The target was the bacterial small ribosomal subunit protein uS9.

Target sequence: MAKSNPTYTYAVGRRKTANARVRIYKTPSVPGMDKAQLSVNGKNAEVYFPGETAKASYRKPFVVTGTLTKMSASVVVEGSGKMGQLDATVHGIARALAVLDRDAYRSLLKSAGLLTRDARKRQRRMVGTGGKARRAKQSPKR

Starting binder: QSEPFRALLRHFVSQLRLMAEDADAEDLLMVIDSMIQDFKEQGFSPDEVETGRATLMRVFDEIMAQ

Computed backbone of the complex, before any changes:
């Protein structure tokens, strides 16, 4: 398969130190991975995030937008533990769907609480880092 | 600069601007780092990756200046 998919929508989800790099495809399964509606780190999500509670969680953005049978996602997660990674994954999927069709999906996702990292999201860091963010931004290189 | 690269970069810039509505500086920098990694993983040239990095950081600086 080609190294780049024909069309995808990209977003990043975050939960504490976990992040999830999400690509949403307008196909029922992940390109190159038949019958996987969601892949995580190269594995079917049912393998990476086992259990019915996790399944309900990572499917929720697709259910809320009515895209579960129409769209698929591939996700690369890192950081924190599995629960933090799951939360980041859900957040990233929601962000990607909101970007995909802001008018149709964003309000549904926001009403479901899926576009926030936390009820107390950003934890007032913007206030304390407005000026310091510019100084602290010497280089974000890795 | 190849057209696939330019299209992806425009997409990433657009995403950053939308996210700025609800994200703090730390969040945006983590997203930018992930976007740069994605350029590398897709196999774009080092010059393209550097152009992407510089562009994304310029957009970040613009967002923070507000």
């Amino acid at each position: 398969m080609a190294k780049s998919n024909p069309t995808y929508t990209y977003a990043v989800g975050r939960r504490k130190t976990a992040n999830a790099r999400v690509r949403i495809y307008k196909t029922p399964s992940v390109p190159g991975m038949d019958k996987a509606q969601l892949s995580v780190n190269g594995k079917n999500a049912e393998v990476y995030f086992p259990g019915e509670t996790a399944k309900a969680s990572y499917r929720k953005p697709f259910v809320v937008t009515g895209t579960l049978t129409k769209m698929s996602a591939s996700v690369v997660v890192e950081g924190s533990g599995k629960m933090g990674q799951l939360d980041a994954t859900v957040h990233g999927i929601a962000r990607a769907l909101a970007v995909l069709d802001r008018d149709a999906y964003r309000s549904l996702l926001k009403s479901a609480g899926l576009l926030t990292r936390d009820a107390r999201k950003r934890q007032r860091r913007m206030v304390g880092t407005g000026g310091k963010a510019r100084r602290a931004k010497q280089s974000p290189k890795r | 600069q190849s057209e696939p690269f330019r299209a992806l970069l425009r997409h990433f810039v657009s995403q950053l601007r939308l996210m700025a509505e609800d994200a703090d500086a730390e969040d945006l920098l983590m997203v930018i780092d992930s976007m740069i990694q994605d350029f590398k993983e897709q196999g774009f040239s080092p010059d393209e990756v550097e152009t992407g990095r510089a562009t994304l950081m310029r957009v970040f600086d613009e967002i923070m200046a507000q």

All structures and binding outcomes described here were computed, and none was measured.

## Variant 1: Phe60

The first change was phenylalanine 60 to leucine, in helix 3 of the binder. The starting design could not be placed reliably on the target, so Phe60 had no contacts to assign.

What the change did to predicted binding was strengthen it, and this variant became the incumbent, the design on which further changes were made. Leu60 made no lasting contact with the target, so the benefit was probably indirect, perhaps a better fit among the binder's own helices.

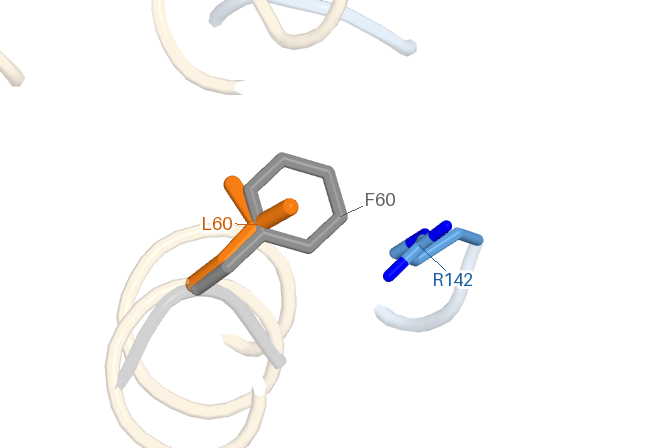
Phenylalanine 60 to leucine, with the old binder laid onto the new pose, the old side chain in gray, the new one in orange and target Arg142 in blue. These views use one predicted model apiece and draw its polar contacts as dashes; the description keeps to bonds found in a majority of the models.

## Variant 2: Met30

In binder helix 2, methionine 30 was changed to aspartate. The methionine had rested against target Val12, Asn19 and Arg21.

The change weakened predicted binding, and the incumbent stayed. The variant had no dependable position on the target. Although aspartate might seem a natural partner for Arg21, a short, charged side chain probably could not replace methionine's long nonpolar surface.

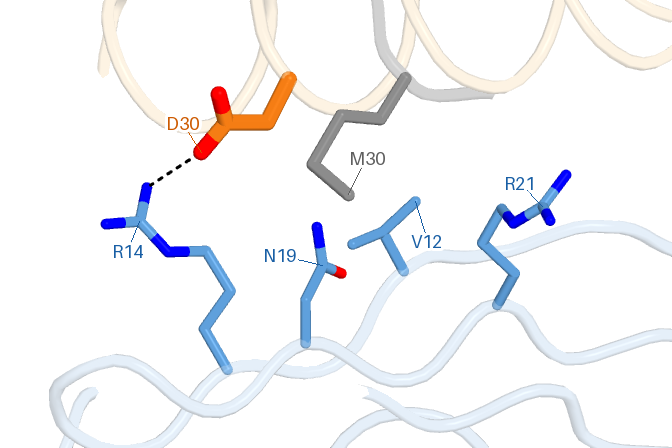
Methionine 30 to aspartate, with target Val12, Arg14, Asn19 and Arg21.

## Variant 3: Gln15

Next came glutamine 15 to histidine, in helix 1. The glutamine had hydrogen-bonded to the backbone of target Tyr8 and Tyr10 and lain against Thr9.

Compared with the incumbent, this binder showed a loss of predicted affinity and was set aside. No clear binding arrangement emerged. Backbone hydrogen bonds demand particular distances and angles, which a rigid ring may have met less readily than glutamine's flexible side chain.

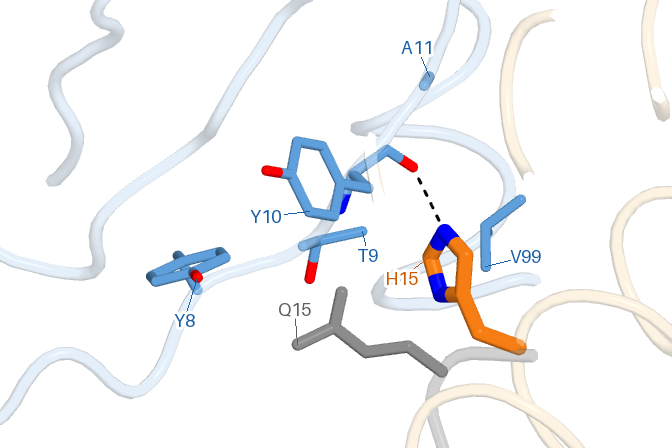
Glutamine 15 to histidine, with target Tyr8, Thr9, Tyr10, Ala11 and Val99.

## Variant 4: Met64

Methionine 64, in helix 3, was changed to phenylalanine. It had only grazed target Arg142.

With phenylalanine introduced, computed affinity held about steady, and the incumbent was retained. The binder shifted, Phe64 met target Ala133, and binder Glu26 settled against target Arg14. These added contacts brought no evident net benefit.

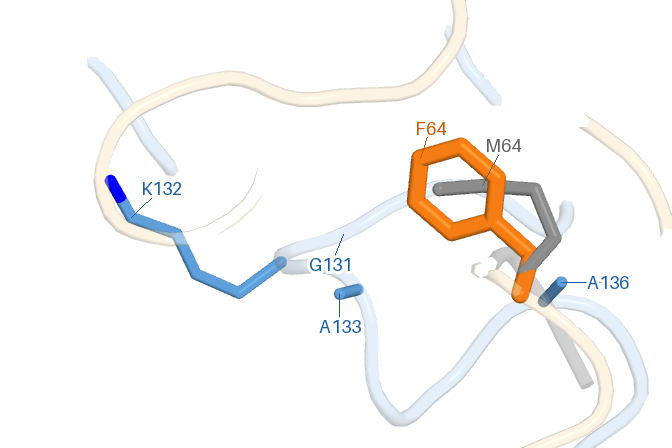
Methionine 64 to phenylalanine, with the old binder laid onto the new pose and target Gly131, Lys132, Ala133 and Ala136 drawn.

## Variant 5: Asp61

Also in helix 3, aspartate 61 was changed to glutamate. The aspartate had formed a salt bridge, a pairing of opposite charges, with target Arg142.

The variant offered neither gain nor loss in predicted binding and was not kept. Glu61 had no persistent target partner. As the binder moved, its Glu21 paired with target Arg106 and its Glu26 met Arg14, while its Phe12 left target Tyr8 and its Asp38 left Arg23. The gains and losses may have cancelled.

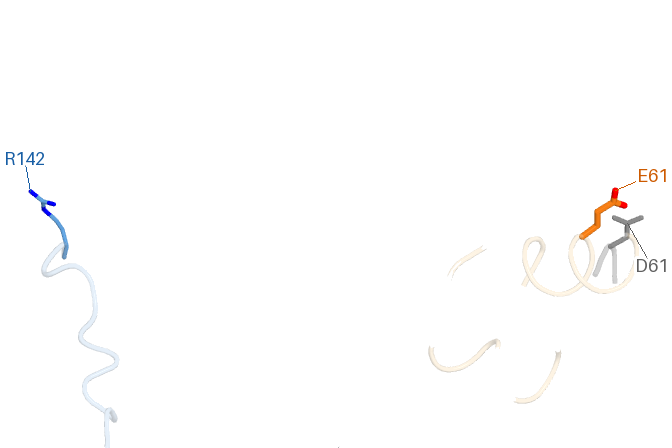
Aspartate 61 to glutamate, with target Arg142.

## Variant 6: Asp22, Asp27 and Ser34

This variant combined aspartate 22 to serine, aspartate 27 to tyrosine and serine 34 to aspartate. In the binder's first loop, Asp22 had made a backbone hydrogen bond to target Arg95 and a salt bridge with Arg106. In helix 2, Asp27 had paired with target Arg14, Arg95 and Arg117, and Ser34 had touched target Tyr10.

With these changes, the binder was expected to bind far less avidly, and the incumbent stood. The variant could not be positioned with confidence. Removing acidic side chains from an arginine-rich surface was a plausible cause, but no single change could be blamed.

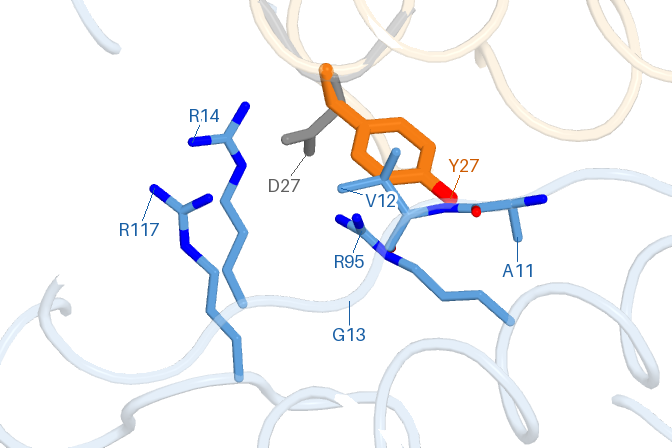
Aspartate 27 to tyrosine, with the variant laid onto the earlier design's pose and target residues including Arg14, Arg95 and Arg117.

## Variant 7: Asp22, Ala23 and Ala65

The changes were aspartate 22 to tyrosine and alanine 23 to arginine in the loop, plus alanine 65 to serine in helix 3. Asp22 had engaged target Arg95 and Arg106, Ala23 had brushed Arg95, and Ala65 had made no consistent contact.

What the combination did to modelled binding was weaken it, so it was discarded. Its placement was uncertain. Losing a negative charge and adding a positive one near target arginines may have been unfavorable, though the effects were not separated.

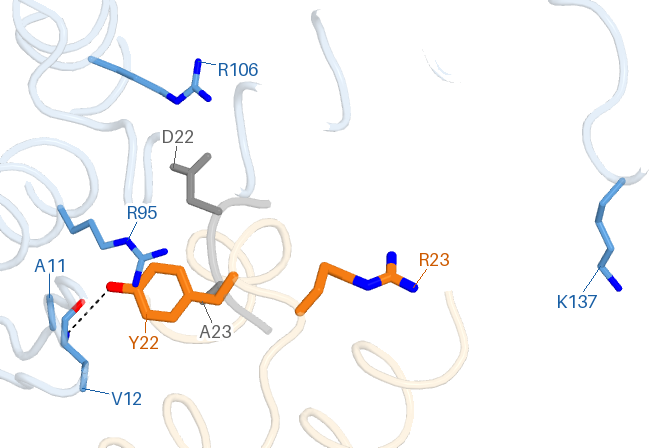
Aspartate 22 to tyrosine and alanine 23 to arginine, with target residues including Arg95, Arg106 and Lys137.

## Variant 8: Met19

In helix 1, methionine 19 was changed to asparagine. The methionine had lain against target Tyr10 and Val99.

The change greatly strengthened predicted binding and gave a new incumbent. Binder Asn19 hydrogen-bonded to the backbone of target Tyr10 and touched Ala11 and Val99. The binder shifted, bringing its Glu21 to target Arg102 and Arg106, while its His11 and Phe12 lost contact with target Tyr8. The amide probably suited this site because it could satisfy an exposed backbone group that methionine could only cover.

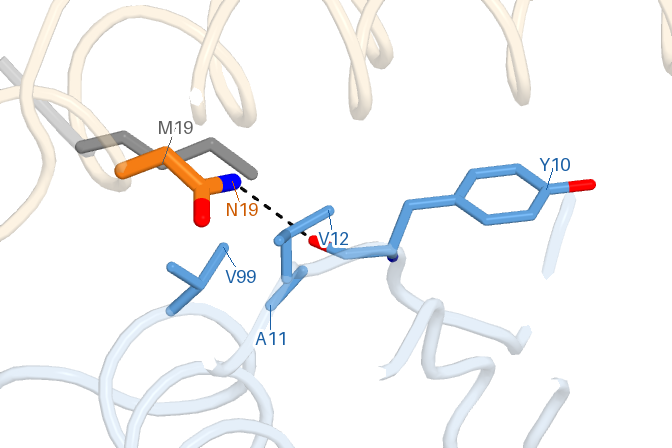
Methionine 19 to asparagine, with target Tyr10, Ala11, Val12 and Val99.

## Variant 9: His11

Earlier in the same helix, histidine 11 was changed to asparagine. The histidine had leaned on target Pro6.

Relative to the incumbent, this binder showed a gain in computed affinity and replaced it. Asn11 still touched Pro6, but the pose adjusted and binder Phe12 regained target Tyr8. The smaller side chain may have let helix 1 settle more comfortably.

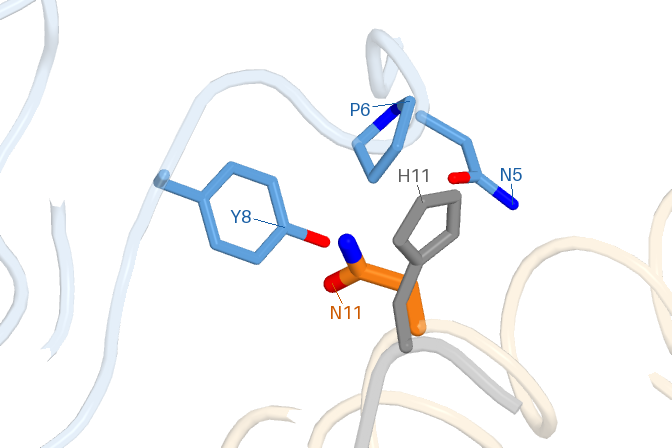
Histidine 11 to asparagine, with target Asn5, Pro6 and Tyr8.

## Variant 10: Gln15

Glutamine 15 was now changed to valine. From helix 1, it had still bonded to the backbone of target Tyr8 and Tyr10 while touching Thr9 and Val99.

With valine introduced, predicted affinity fell, and glutamine stayed. Val15 only skimmed target Thr9, Tyr10 and Val99. Binder Phe12 also lost target Tyr8, and binder Asn19 lost Val99. Valine's side chain cannot hydrogen-bond, and together with the histidine result, this suggested a need for both glutamine's reach and its amide.

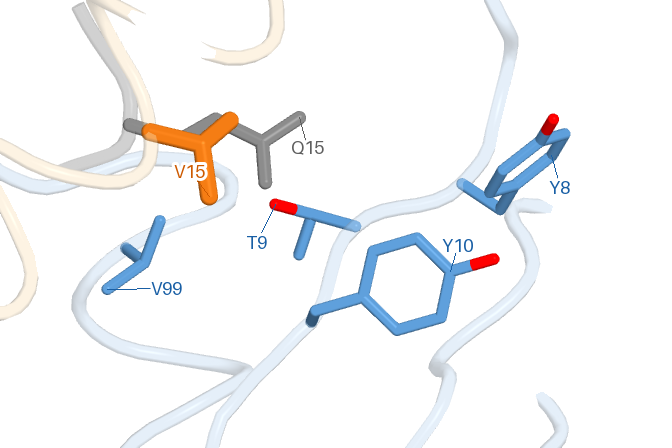
Glutamine 15 to valine, with target Tyr8, Thr9, Tyr10 and Val99.

## Variant 11: Ala23, Asp27 and Ser34

Alanine 23 to glutamine, in the loop, came with aspartate 27 to glutamate and serine 34 to aspartate, in helix 2. Ala23 had lightly touched target Arg95, Asp27 had paired with target Arg14, Arg95 and Arg117, and Ser34 had sat against target Tyr10.

This variant was one to drop, predicted to bind far worse. In a shifted pose, Gln23 lay against target Arg95, and Glu27 still touched Arg14 but kept its salt bridge only with Arg95. Asp34 touched target Tyr10 and Arg21 and paired with Arg23, which binder Asp38 relinquished. Binder Phe12 and Asn19 lost target Tyr8 and Val99, respectively. Serine 34 to aspartate, shared with variant 6, was a suspect, although it had not been isolated.

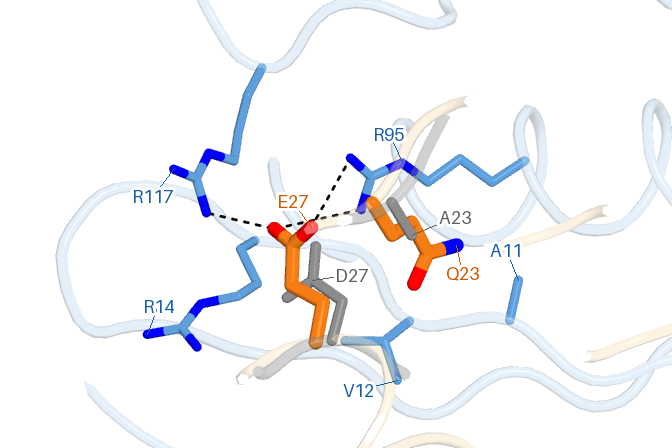
Aspartate 27 to glutamate and alanine 23 to glutamine, with target residues including Arg14, Arg95 and Arg117.

## Variant 12: Leu18

Leucine 18, which had rested on target Val99 from helix 1, was changed to aspartate.

With this change, the binder was expected to bind much as before, and the incumbent remained. Asp18 kept the Val99 contact, and binder Glu21 gained packing against target Arg106. The position apparently did not require a hydrophobic side chain.

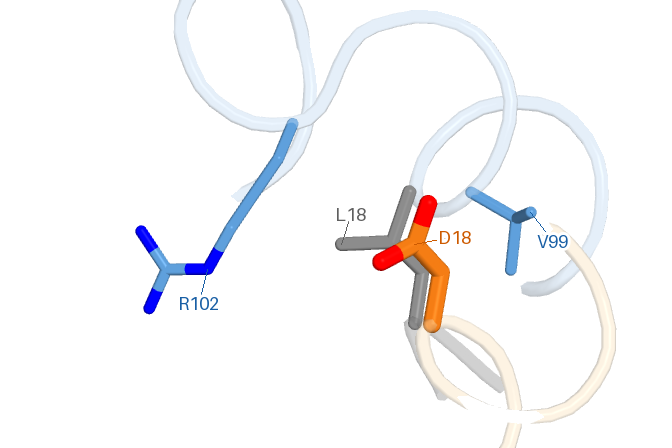
Leucine 18 to aspartate, with target Val99 and Arg102.

## Variant 13: Leu18, Asp22 and Gln42

This variant joined leucine 18 to asparagine in helix 1, aspartate 22 to glycine in the loop, and glutamine 42 to arginine in helix 2. Leu18 had touched target Val99, Asp22 had engaged target Arg95 and Arg106, and Gln42 had hydrogen-bonded to target Tyr8.

Their joint effect on predicted binding was to strengthen it, and all three entered the incumbent. Asn18 stayed on Val99, and Gly22 made only glancing contact with target Arg95 and Arg117. Arg42 lay along target Ala2, Lys3 and Asn5 and hydrogen-bonded to the backbone of Asn5 and Pro6.

As the pose moved, binder Leu8 and Asn11 reached target Thr7, and binder Asn19 traded its Val99 contact for a backbone hydrogen bond to target Arg95. Binder Phe12 and Glu21 lost packing against target Tyr8 and Arg102, respectively. Arginine's reach or glycine's flexibility may have helped, but the credit belonged to the set.

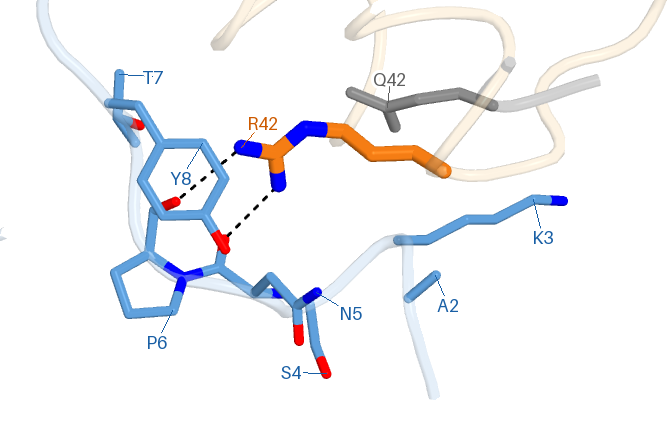
Glutamine 42 to arginine, with target residues Ala2 through Tyr8.

## Variant 14: Asp27

Aspartate 27 to glutamate was next made alone. This helix 2 aspartate had lain against target Arg14 and formed salt bridges with Arg14 and Arg117.

The change left modelled binding essentially unchanged and was not adopted. Glu27 kept those partners and added target Arg95. Binder Asp24 paired with target Arg14, and binder Glu21 pressed against Arg106, while backbone bonding to Arg95 passed from binder Asn19 and Glu21 to Gly22. Either acid seemed acceptable here, which made glutamate alone a less likely explanation for variant 11.

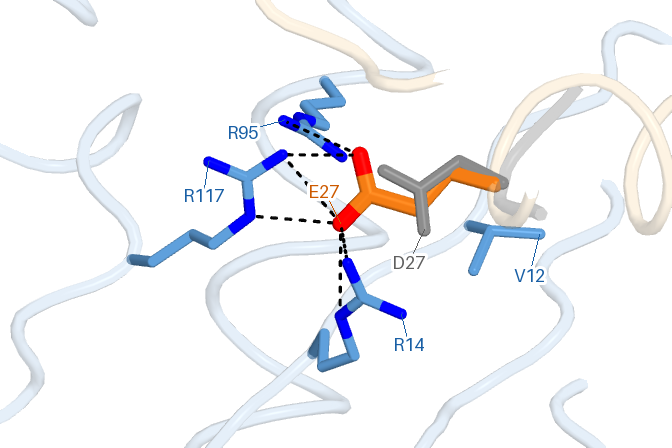
Aspartate 27 to glutamate, with target Val12, Arg14, Arg95 and Arg117.

## Variant 15: Phe44

In the loop after helix 2, phenylalanine 44 was changed to tryptophan. Its ring had rested against target Lys3.

Compared with the incumbent, this binder showed no real change in predicted affinity, so phenylalanine stayed. Trp44 touched the same lysine, and its larger ring apparently found nothing more to engage.

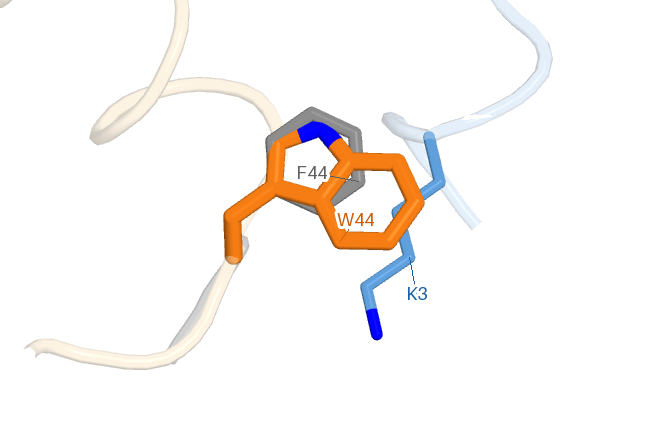
Phenylalanine 44 to tryptophan, with target Lys3.

## Variant 16: Val31

Valine 31, in helix 2, was changed to tryptophan. The valine had nestled against target Ala11 and Val12.

With tryptophan introduced, computed affinity fell sharply, and the incumbent was kept. No trustworthy arrangement of the complex emerged. The bulky ring probably could not fit where the helix approached the target so closely.

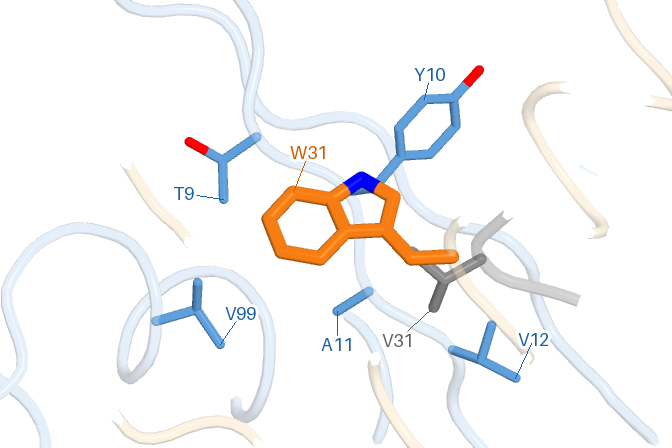
Valine 31 to tryptophan, with target Thr9, Tyr10, Ala11, Val12 and Val99.

## The final design

The best design was variant 13, predicted to bind far better than the start, with a confidently modelled interface. It carried phenylalanine 60 to leucine, methionine 19 to asparagine, histidine 11 to asparagine, leucine 18 to asparagine, aspartate 22 to glycine and glutamine 42 to arginine.

Final binder: QSEPFRALLRNFVSQLRNNAEGADAEDLLMVIDSMIQDFKERGFSPDEVETGRATLMRVLDEIMAQ

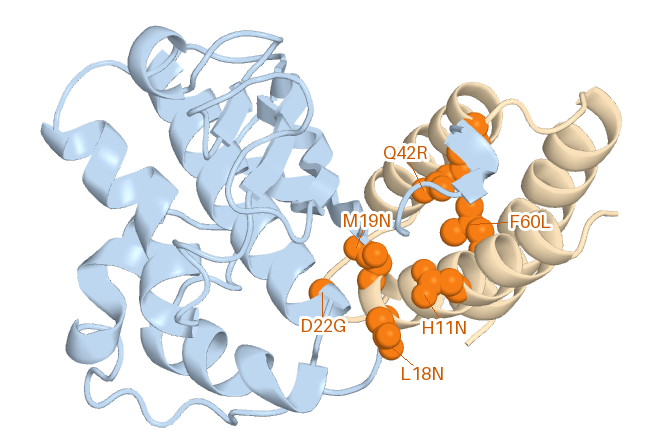
The final complex, with the target in pale blue, the binder in pale orange and side chains that differ from the start as orange spheres.

## What the predictions favored

On helix 1, the predictions favored amides able to bond to the target's backbone: binder Gln15 at target Tyr8 and Tyr10, and binder Asn19 at Tyr10. Asparagine was also preferred to histidine at position 11, while position 18 was tolerant. Away from the interface, leucine was preferred to phenylalanine at position 60.

On helix 2, they favored nonpolar side chains of moderate size, Met30 and Val31, against the target's surface around Val12. Acidic residues flanked this patch. Binder Glu21 faced target Arg102 and Arg106, binder Asp24, Glu26 and Asp27 faced the region of target Arg14 and Arg117, and binder Asp33 and Glu41 paired with target Arg21 and Arg23. Of these acids, only position 27 was varied, and it accepted either aspartate or glutamate. Near the target's N-terminus, either aromatic tried at binder position 44 served, and Arg42 was favored as part of a combination.

The predictions argued against histidine or valine at position 15, aspartate at 30 and a bulky ring at 31. Less certainly, because these changes came only in combinations, they also argued against removing the acid at 27, adding arginine at 23 or placing aspartate at 34.